Design review of a helical minibinder against a Paenibacillus DUF4183 protein

This site asks a binder to grip a surface made mostly of loops, where prolines and other hydrophobic side chains lie beside charged groups and exposed backbone. The chemical problem is to cover the nonpolar parts without leaving the polar ones short of partners. The target is a DUF4183 domain-containing protein from Paenibacillus, possibly a single domain of it, and the binder has 74 residues. All structures and binding outcomes here are computed predictions, with no affinity measurements behind them.

Target sequence: MPIPLPIPVPIPPGPGARSVTVVLNGGPRYPFVTQAYRVPFRPGLTVAEALAFTGAVRFGPSGNIVSVGGVFVGGNQVPYALRLNGRTVPLSLLYAPLQPGDTVEIQLF

Starting binder sequence: SDEEPLNRALRALLRPLIEIARLARRARDRGERERYIRDAEEALRFLIERGYDLRPFARERRELMRELERAARR

Modelled complex:
């Protein structure tokens, strides 16, 4: 008899569990976007996966960010920056693995 | 194991960085070329500063550095 699979229920990290923080920062123009999320850490968790976990960041077929909190971004649309631990980083770091306690921020302008 | 998901993510990152370095060599604008080079170097430097073990990716790192050096000589 196979072992039953656990029910897939998203459980937010508890106190003391390893996590990363995602901050969506709408700035003065998009205050309704501004929110912080705690994302459970796992080895190999990437910046993009942590952003996707929020449910508020949408990606296009090429893996680029297309909207944040319902605001369309990139190209000729709303400019944004990706930050890791307060430092603005190149968008290629969407693929980068994270460590427990990291903060990922998207700042809209 | 825990190492396999991390190594998979690191390999998936290094490939696009190599492509960025190749795009820099073909960029028609010096400002664009320098931006591509800076972005690729910054990403690699970030991985090294974070203490990730890149020894399994020595070939990818060597290819990236070679392409960046070629792009920088333009």
């Amino acid at each position: 008899m196979p072992i039953p699979l656990p029910i897939p229920v998203p459980i937010p990290p508890g106190p003391g569990a390893r996590s990363v923080t995602v901050v969506l920062n709408g700035g003065p123009r998009y205050p309704f976007v501004t929110q912080a999320y705690r994302v459970p850490f796992r080895p190999g968790l990437t910046v993009a996966e942590a952003l996707a976990f929020t449910g508020a960041v949408r990606f296009g077929p090429s893996g680029n960010i297309v909207s944040v909190g319902g605001v369309f971004v990139g190209g000729n649309q709303v400019p944004y920056a990706l930050r890791l631990n307060g430092r603005t980083v190149p968008l290629s770091l969407l693929y980068a693995p994270l460590q427990p306690g990291d903060t990922v921020e998207i700042q809209l302008f | 194991s825990d190492e396999e998901p991390l190594n998979r993510a690191l390999r998936a990152l290094l490939r696009p960085l190599i492509e960025i370095a190749r795009l820099a060599r073909r960029a028609r604008d010096r400002g664009e070329r320098e931006r591509y080079i800076r972005d690729a170097e910054e990403a690699l430097r970030f991985l090294i500063e974070r203490g990730y073990d890149l020894r399994p990716f020595a070939r990818e790192r060597r290819e990236l550095m070679r392409e960046l050096e070629r792009a920088a000589r333009r």

In the starting model, the binder's first helix lies against target Pro43, Leu93, Tyr95, Ala96 and Pro97. Its second helix meets target Leu84, Arg87, Pro90, Leu93, Gln99 and Asp102, and a binder loop reaches Pro97 and Gln99. Every mutation is in the binder, and each variant is made from and compared with the running best, initially the starting design.

P5A replaces a proline early in the first helix that only grazes target Pro43 and Gly44. Predicted binding is weaker. Alanine brushes the same residues just as lightly, so the contacts do not explain the loss.

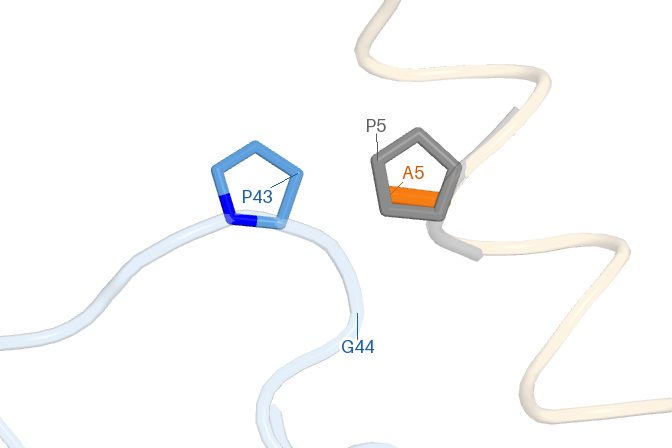
P5A near target Pro43 and Gly44, with the old side chain in gray, the new one in orange and target residues in blue. The close-ups each come from a single predicted structure, whose polar contacts are dashed; a bond that most other predictions lack is treated as absent in the text.

L6M+A43P changes both helices: binder Leu6 packs against target Pro97, and binder Ala43 against target Leu93. The variant scores below the running best. Both new residues keep those partners, but binder Leu13 loses Leu93, Pro16 loses Tyr95 and Asp39 loses Pro90. Proline lacks the amide hydrogen that a helix needs and may distort the second helix, although the two mutations cannot be judged separately.

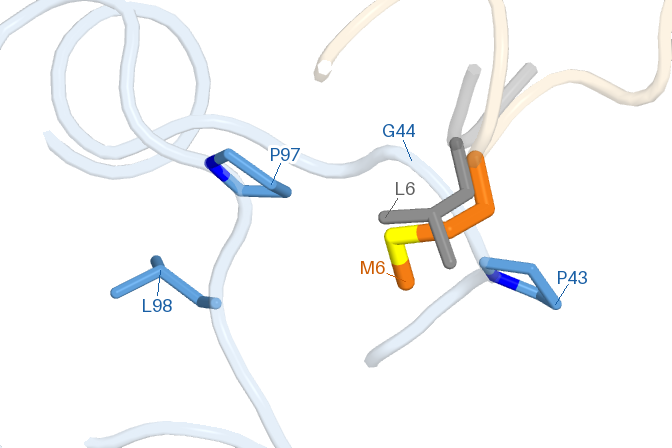
L6M with target Pro43, Gly44, Pro97 and Leu98.

D2V+L13W alters two residues of the first helix, Asp2, which rests on target Pro43, and Leu13, which lies across target Leu93, Tyr95 and Ala96. Predicted affinity is far lower. Val2 still meets Pro43, while Trp13 adds contact with Pro97 and a hydrogen bond to the backbone of target Ser92. However, binder Pro16 comes off Tyr95 and Ala43 comes off Leu93. The bulky indole may wedge the surfaces apart, though D2V could share responsibility.

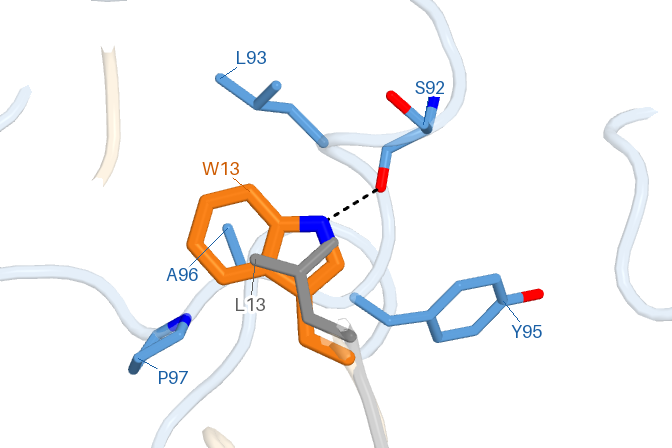
L13W with target Ser92, Leu93, Tyr95, Ala96 and Pro97.

L13V shortens the same leucine over target Leu93, Tyr95 and Ala96. The score is about level, and leucine stays. Valine no longer reaches Leu93 but holds Tyr95 and Ala96, which suggests that a smaller hydrophobic group covers enough of this patch.

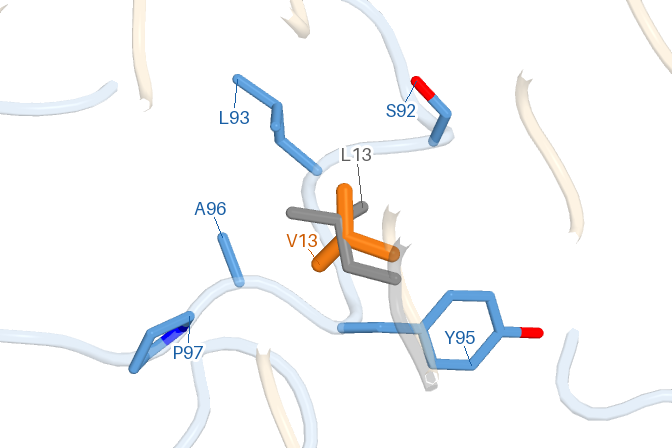
L13V with target Leu93, Tyr95 and Ala96.

D2E lengthens the binder's acidic side chain on target Pro43 by one methylene. Predicted binding is essentially unchanged, so Asp2 remains. Glutamate keeps Pro43 and forms a salt bridge with target Arg18. An ion pair near the end of a chain is probably exposed to water, where it would be worth little.

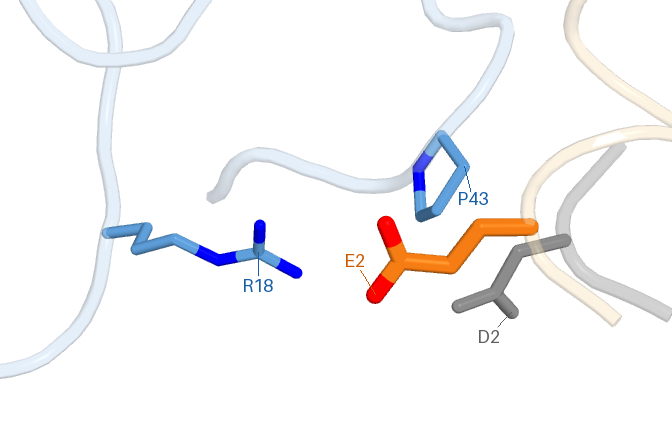
D2E with target Arg18 and Pro43.

F46Q puts a polar amide in place of the second-helix phenylalanine that packs against target Leu84 and Leu93. This variant is far inferior by the score. Gln46 keeps Leu93 but loses Leu84, and binder Arg50 loses a hydrogen bond to target Gln99. A new salt bridge from binder Glu42 to target Arg87 does not make up the difference. The two leucines seem to need a broad nonpolar face against them.

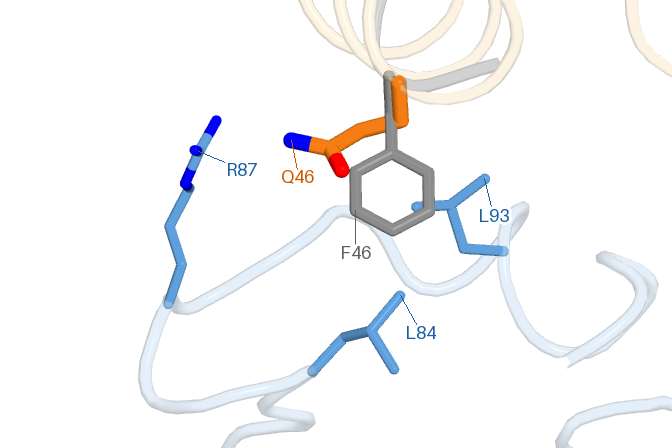
F46Q with target Leu84, Arg87 and Leu93.

L13E introduces a charge where binder Leu13 covers target Leu93, Tyr95 and Ala96. Predicted affinity is lower. Glutamate retains those contacts and even hydrogen-bonds to the backbone of Tyr95 and Ala96. Stripping water from a carboxylate in these hydrophobic surroundings probably costs more than the bonds return.

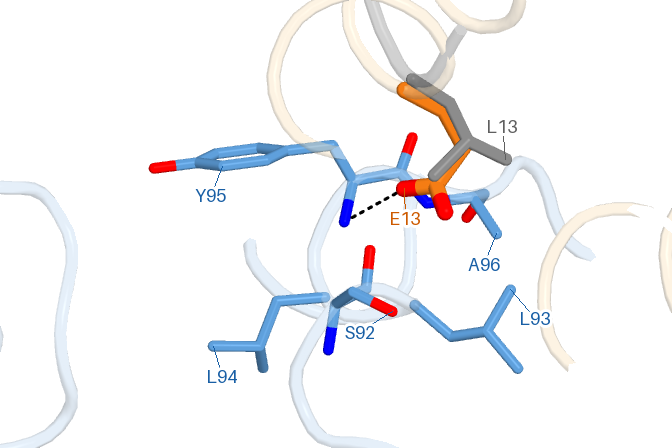
L13E with target Leu93, Tyr95 and Ala96.

F46Y adds a hydroxyl to the binder ring that sits on target Leu84 and Leu93. The variant scores above the starting design and becomes the running best. Tyrosine keeps both leucines, binder Glu42 gains a salt bridge to target Arg87, and binder Arg45 ends up near that same positive charge. The bridge also appears with F46Q, so it cannot explain the gain alone. Keeping the ring while adding a polar tip may suit this border between nonpolar and charged surface, though the hydroxyl has no evident partner.

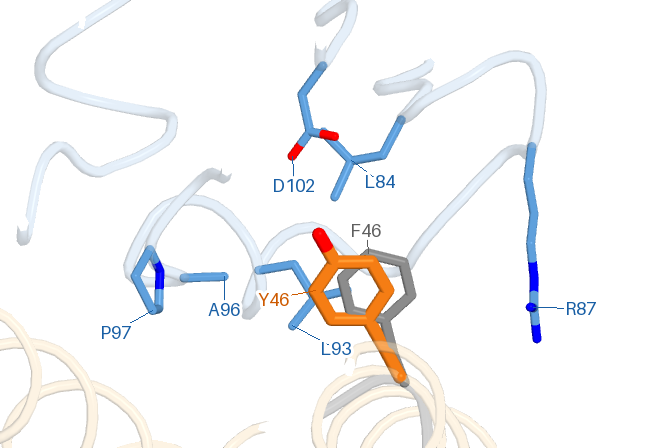
F46Y with target Leu84, Arg87, Leu93 and Asp102.

Y52F removes the hydroxyl from the binder's loop tyrosine, which hydrogen-bonds to the backbone of target Pro97 and packs against Pro97 and Gln99. Predicted binding is much weaker. Phenylalanine preserves the packing, and binder Tyr46 picks up target Ala96, but the hydrogen bond is gone. Proline's backbone can only accept such a bond, so the likely cost is a covered carbonyl left without its donor.

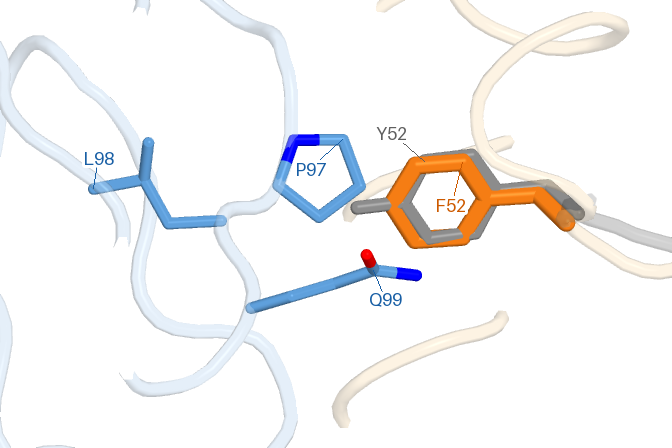
Y52F with target Pro97, Leu98 and Gln99.

A43S gives a hydroxyl to the small second-helix residue that touches target Leu93. Predicted affinity is higher, and Ser43 joins Tyr46 in the running best. Serine keeps the Leu93 contact and adds a hydrogen bond to target Ser92. It appears small enough to gain a polar partner without disturbing the packing around it.

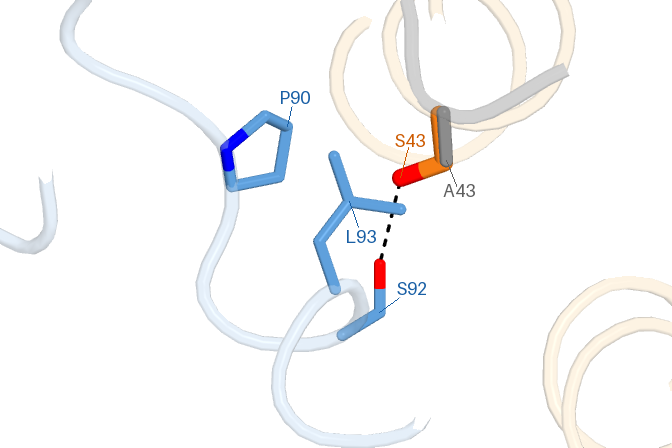
A43S with target Pro90, Ser92 and Leu93.

L10F exchanges a first-helix leucine on target Pro97 for an aromatic residue. The variant falls far below the running best in score. Phe10 makes no lasting contact with the target. Aromatic rings often stack well on proline, but this one probably cannot fit the space that the more flexible leucine fills.

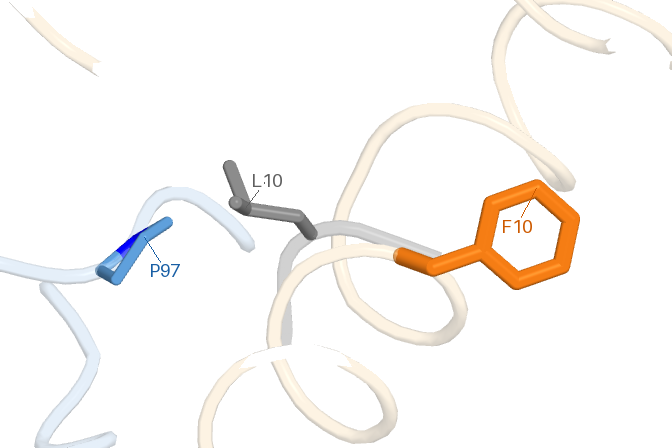
L10F with target Pro97.

Y46I+E49S replaces the binder's ring on target Leu84 and Leu93 along with the glutamate that pairs with target Arg87. The combination is inferior by the score. Ile46 touches Arg87, Val89 and Leu93 but leaves Leu84, and Ser49 has no stable partner. Binder Arg50 now contacts Leu84 and loses a hydrogen bond to Gln99, a bond also lost with F46Q. The ring may help position Arg50, but the missing salt bridge could also account for the decline.

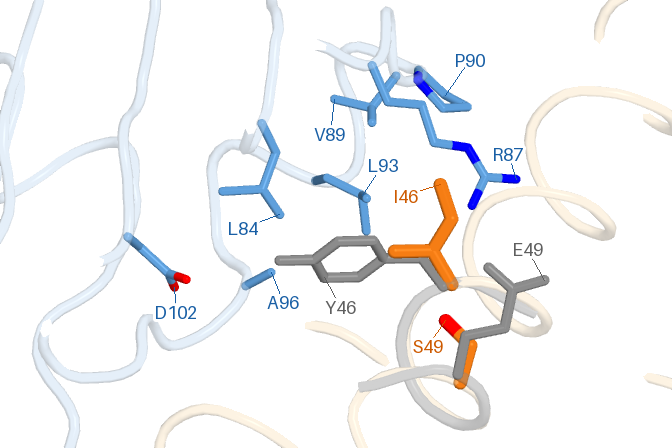
Y46I+E49S with target Leu84, Arg87, Val89 and Leu93.

L10Y places tyrosine where binder Leu10 meets target Pro97. Predicted affinity is much lower. Tyr10 finds no consistent target contact, and binder Leu6 loses Pro97 as well. Together with L10F, this points to the ring's size and shape as the problem, with or without a hydroxyl.

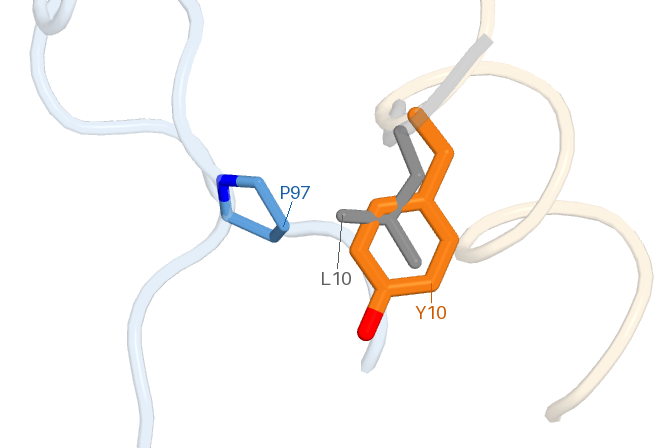
L10Y with target Pro97.

R50G removes a second-helix side chain that packs against target Gln99, hydrogen-bonds to it and forms a salt bridge with target Asp102. The variant scores far below the running best. Only the backbone hydrogen bond to Gln99 survives at this position, while binder Pro5 settles against target Pro43. The lost side-chain interactions are the likely cause, and glycine may also loosen the helix.

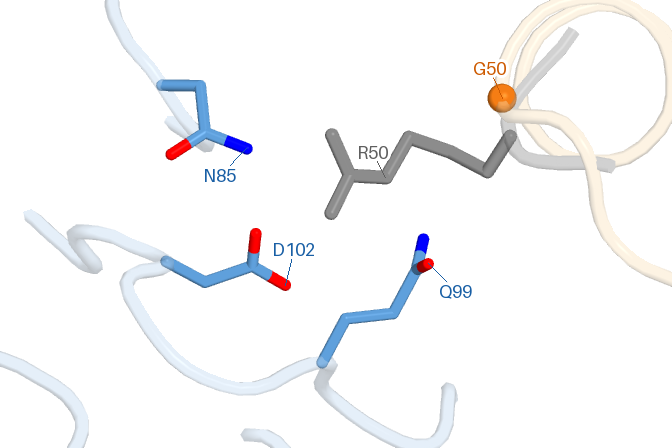
R50G with target Asn85, Gln99 and Asp102.

D39Q swaps the second-helix aspartate on target Pro90 for a longer, neutral residue. Predicted binding is weaker. Glutamine keeps Pro90 and also reaches target Ser92, so the contacts offer no clear reason. The aspartate's charge or shorter length may matter.

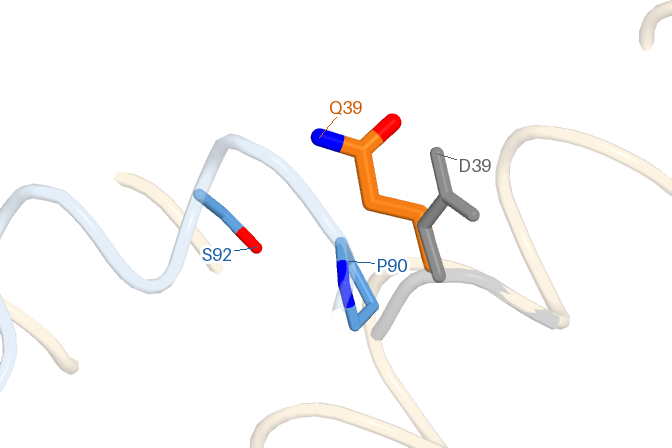
D39Q with target Pro90 and Ser92.

P16V+E32V replaces binder Pro16, which packs against target Tyr95 from the first helix, and Glu32, a second-helix residue with no regular target contact. The pair is superior by the score, and both mutations enter the running best. Val16 stays on Tyr95 and Val32 stays clear of the interface, so the contacts do not show the source of the gain. Restoring a backbone amide hydrogen may steady the first helix, but neither mutation is tested alone.

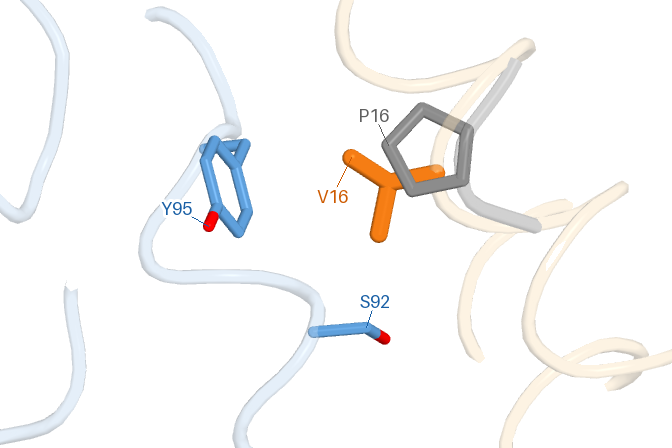
P16V with target Ser92 and Tyr95.

Y52N puts a short polar residue in place of the binder tyrosine that contacts target Pro97 and Gln99 and bonds to the Pro97 backbone. Predicted affinity is lower. Asn52 makes no persistent target contact, and binder Arg50 stops packing against Gln99. Asparagine can donate a hydrogen bond but is probably too short to deliver it here. The drop is milder than with Y52F, perhaps because no ring is left covering the unpaired carbonyl, although the two variants have different parents.

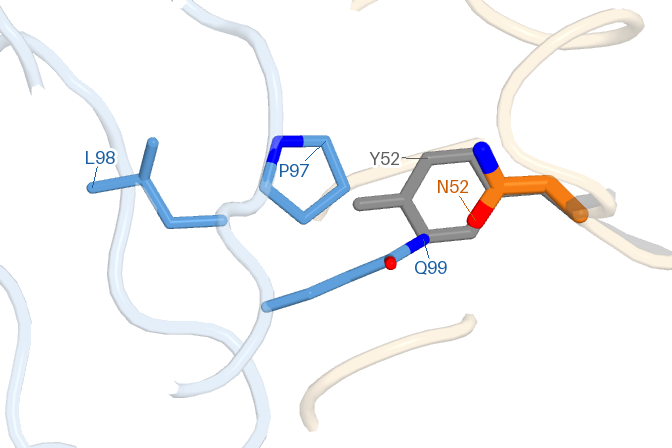
Y52N with target Pro97, Leu98 and Gln99.

R50M+Y52E changes both binder residues around target Gln99, the arginine that also pairs with Asp102 and the tyrosine that also holds Pro97. Predicted binding is far weaker. Met50 only skims Gln99, Glu52 hydrogen-bonds to Gln99 but leaves Pro97, and binder Glu42 loses its salt bridge to target Arg87. Neither replacement can supply the original donors or positive charge, which fits the single mutations at these positions, though their shares of the loss are unknown.

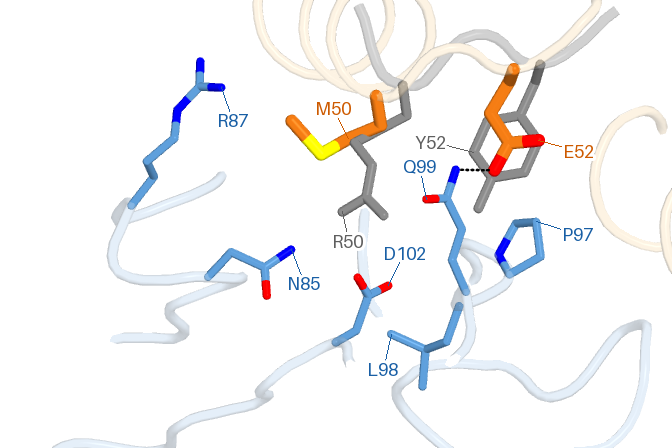
R50M+Y52E with target Pro97, Gln99 and Asp102.

I20L reshapes a first-helix side chain that lightly brushes target Ser92. The variant scores about the same, and Ile20 is kept. Leucine has no sustained target contact, suggesting that this position contributes little to the interface.

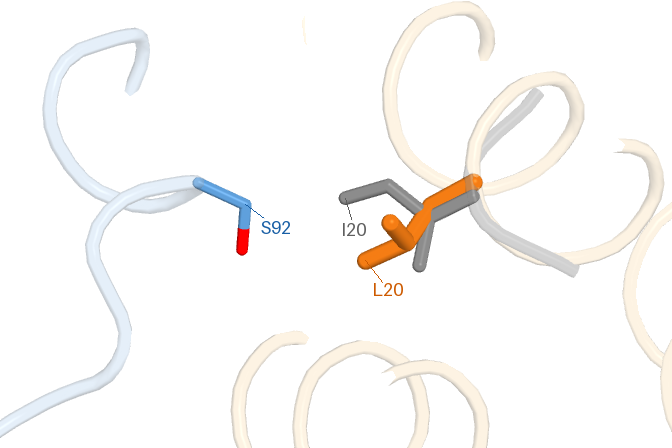
I20L with target Ser92.

The best design overall carries P16V+E32V+A43S+F46Y. It scores far above the starting design, and its interface is predicted with confidence.

Final binder sequence: SDEEPLNRALRALLRVLIEIARLARRARDRGVRERYIRDAEESLRYLIERGYDLRPFARERRELMRELERAARR

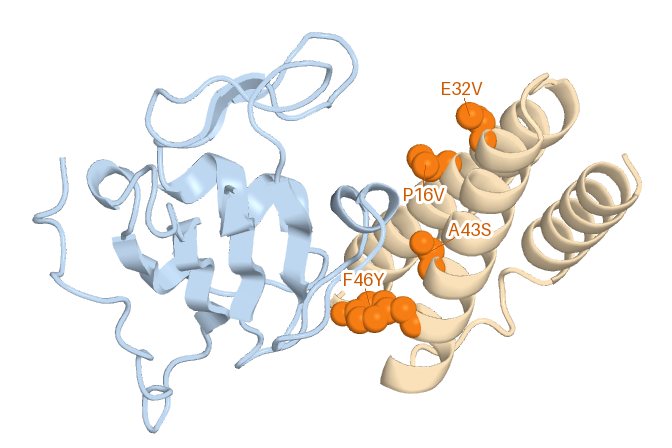
The final complex, with the target in pale blue, the binder in pale orange and side chains that differ from the start as orange spheres.

For this target, the predictions favor compact hydrophobic side chains along the binder's first helix. Leu10 suits target Pro97, flanked by Leu6 and Ala9, and position 13 takes leucine or valine over Tyr95 and Ala96. Val16 on Tyr95 is favored together with Val32. On the second helix, target Leu84 and Leu93 prefer an aromatic ring at binder position 46, with tyrosine ahead of phenylalanine, and target Ser92 is served by a small hydroxyl residue at binder position 43.

The predictions also favor keeping the polar anchors: binder Arg50 for target Gln99 and Asp102, and binder Tyr52, with its hydroxyl, for the Pro97 backbone. Binder Glu42 and Glu49 complement target Arg87, though their individual value is not established. Binder Pro5 and Asp39 are worth retaining, while the conservative changes at positions 2 and 20 make little difference.

The models argue against aromatic rings at binder position 10, a carboxylate at 13, loss of the ring at 46, and removal of the hydrogen-bond donors at 50 or 52. Tryptophan at 13 and proline at 43 are suspect on the evidence of paired mutations only. Added contacts alone are a poor guide here, and the predictions favor them where the side chain fits and the existing packing and polar partners stay in place.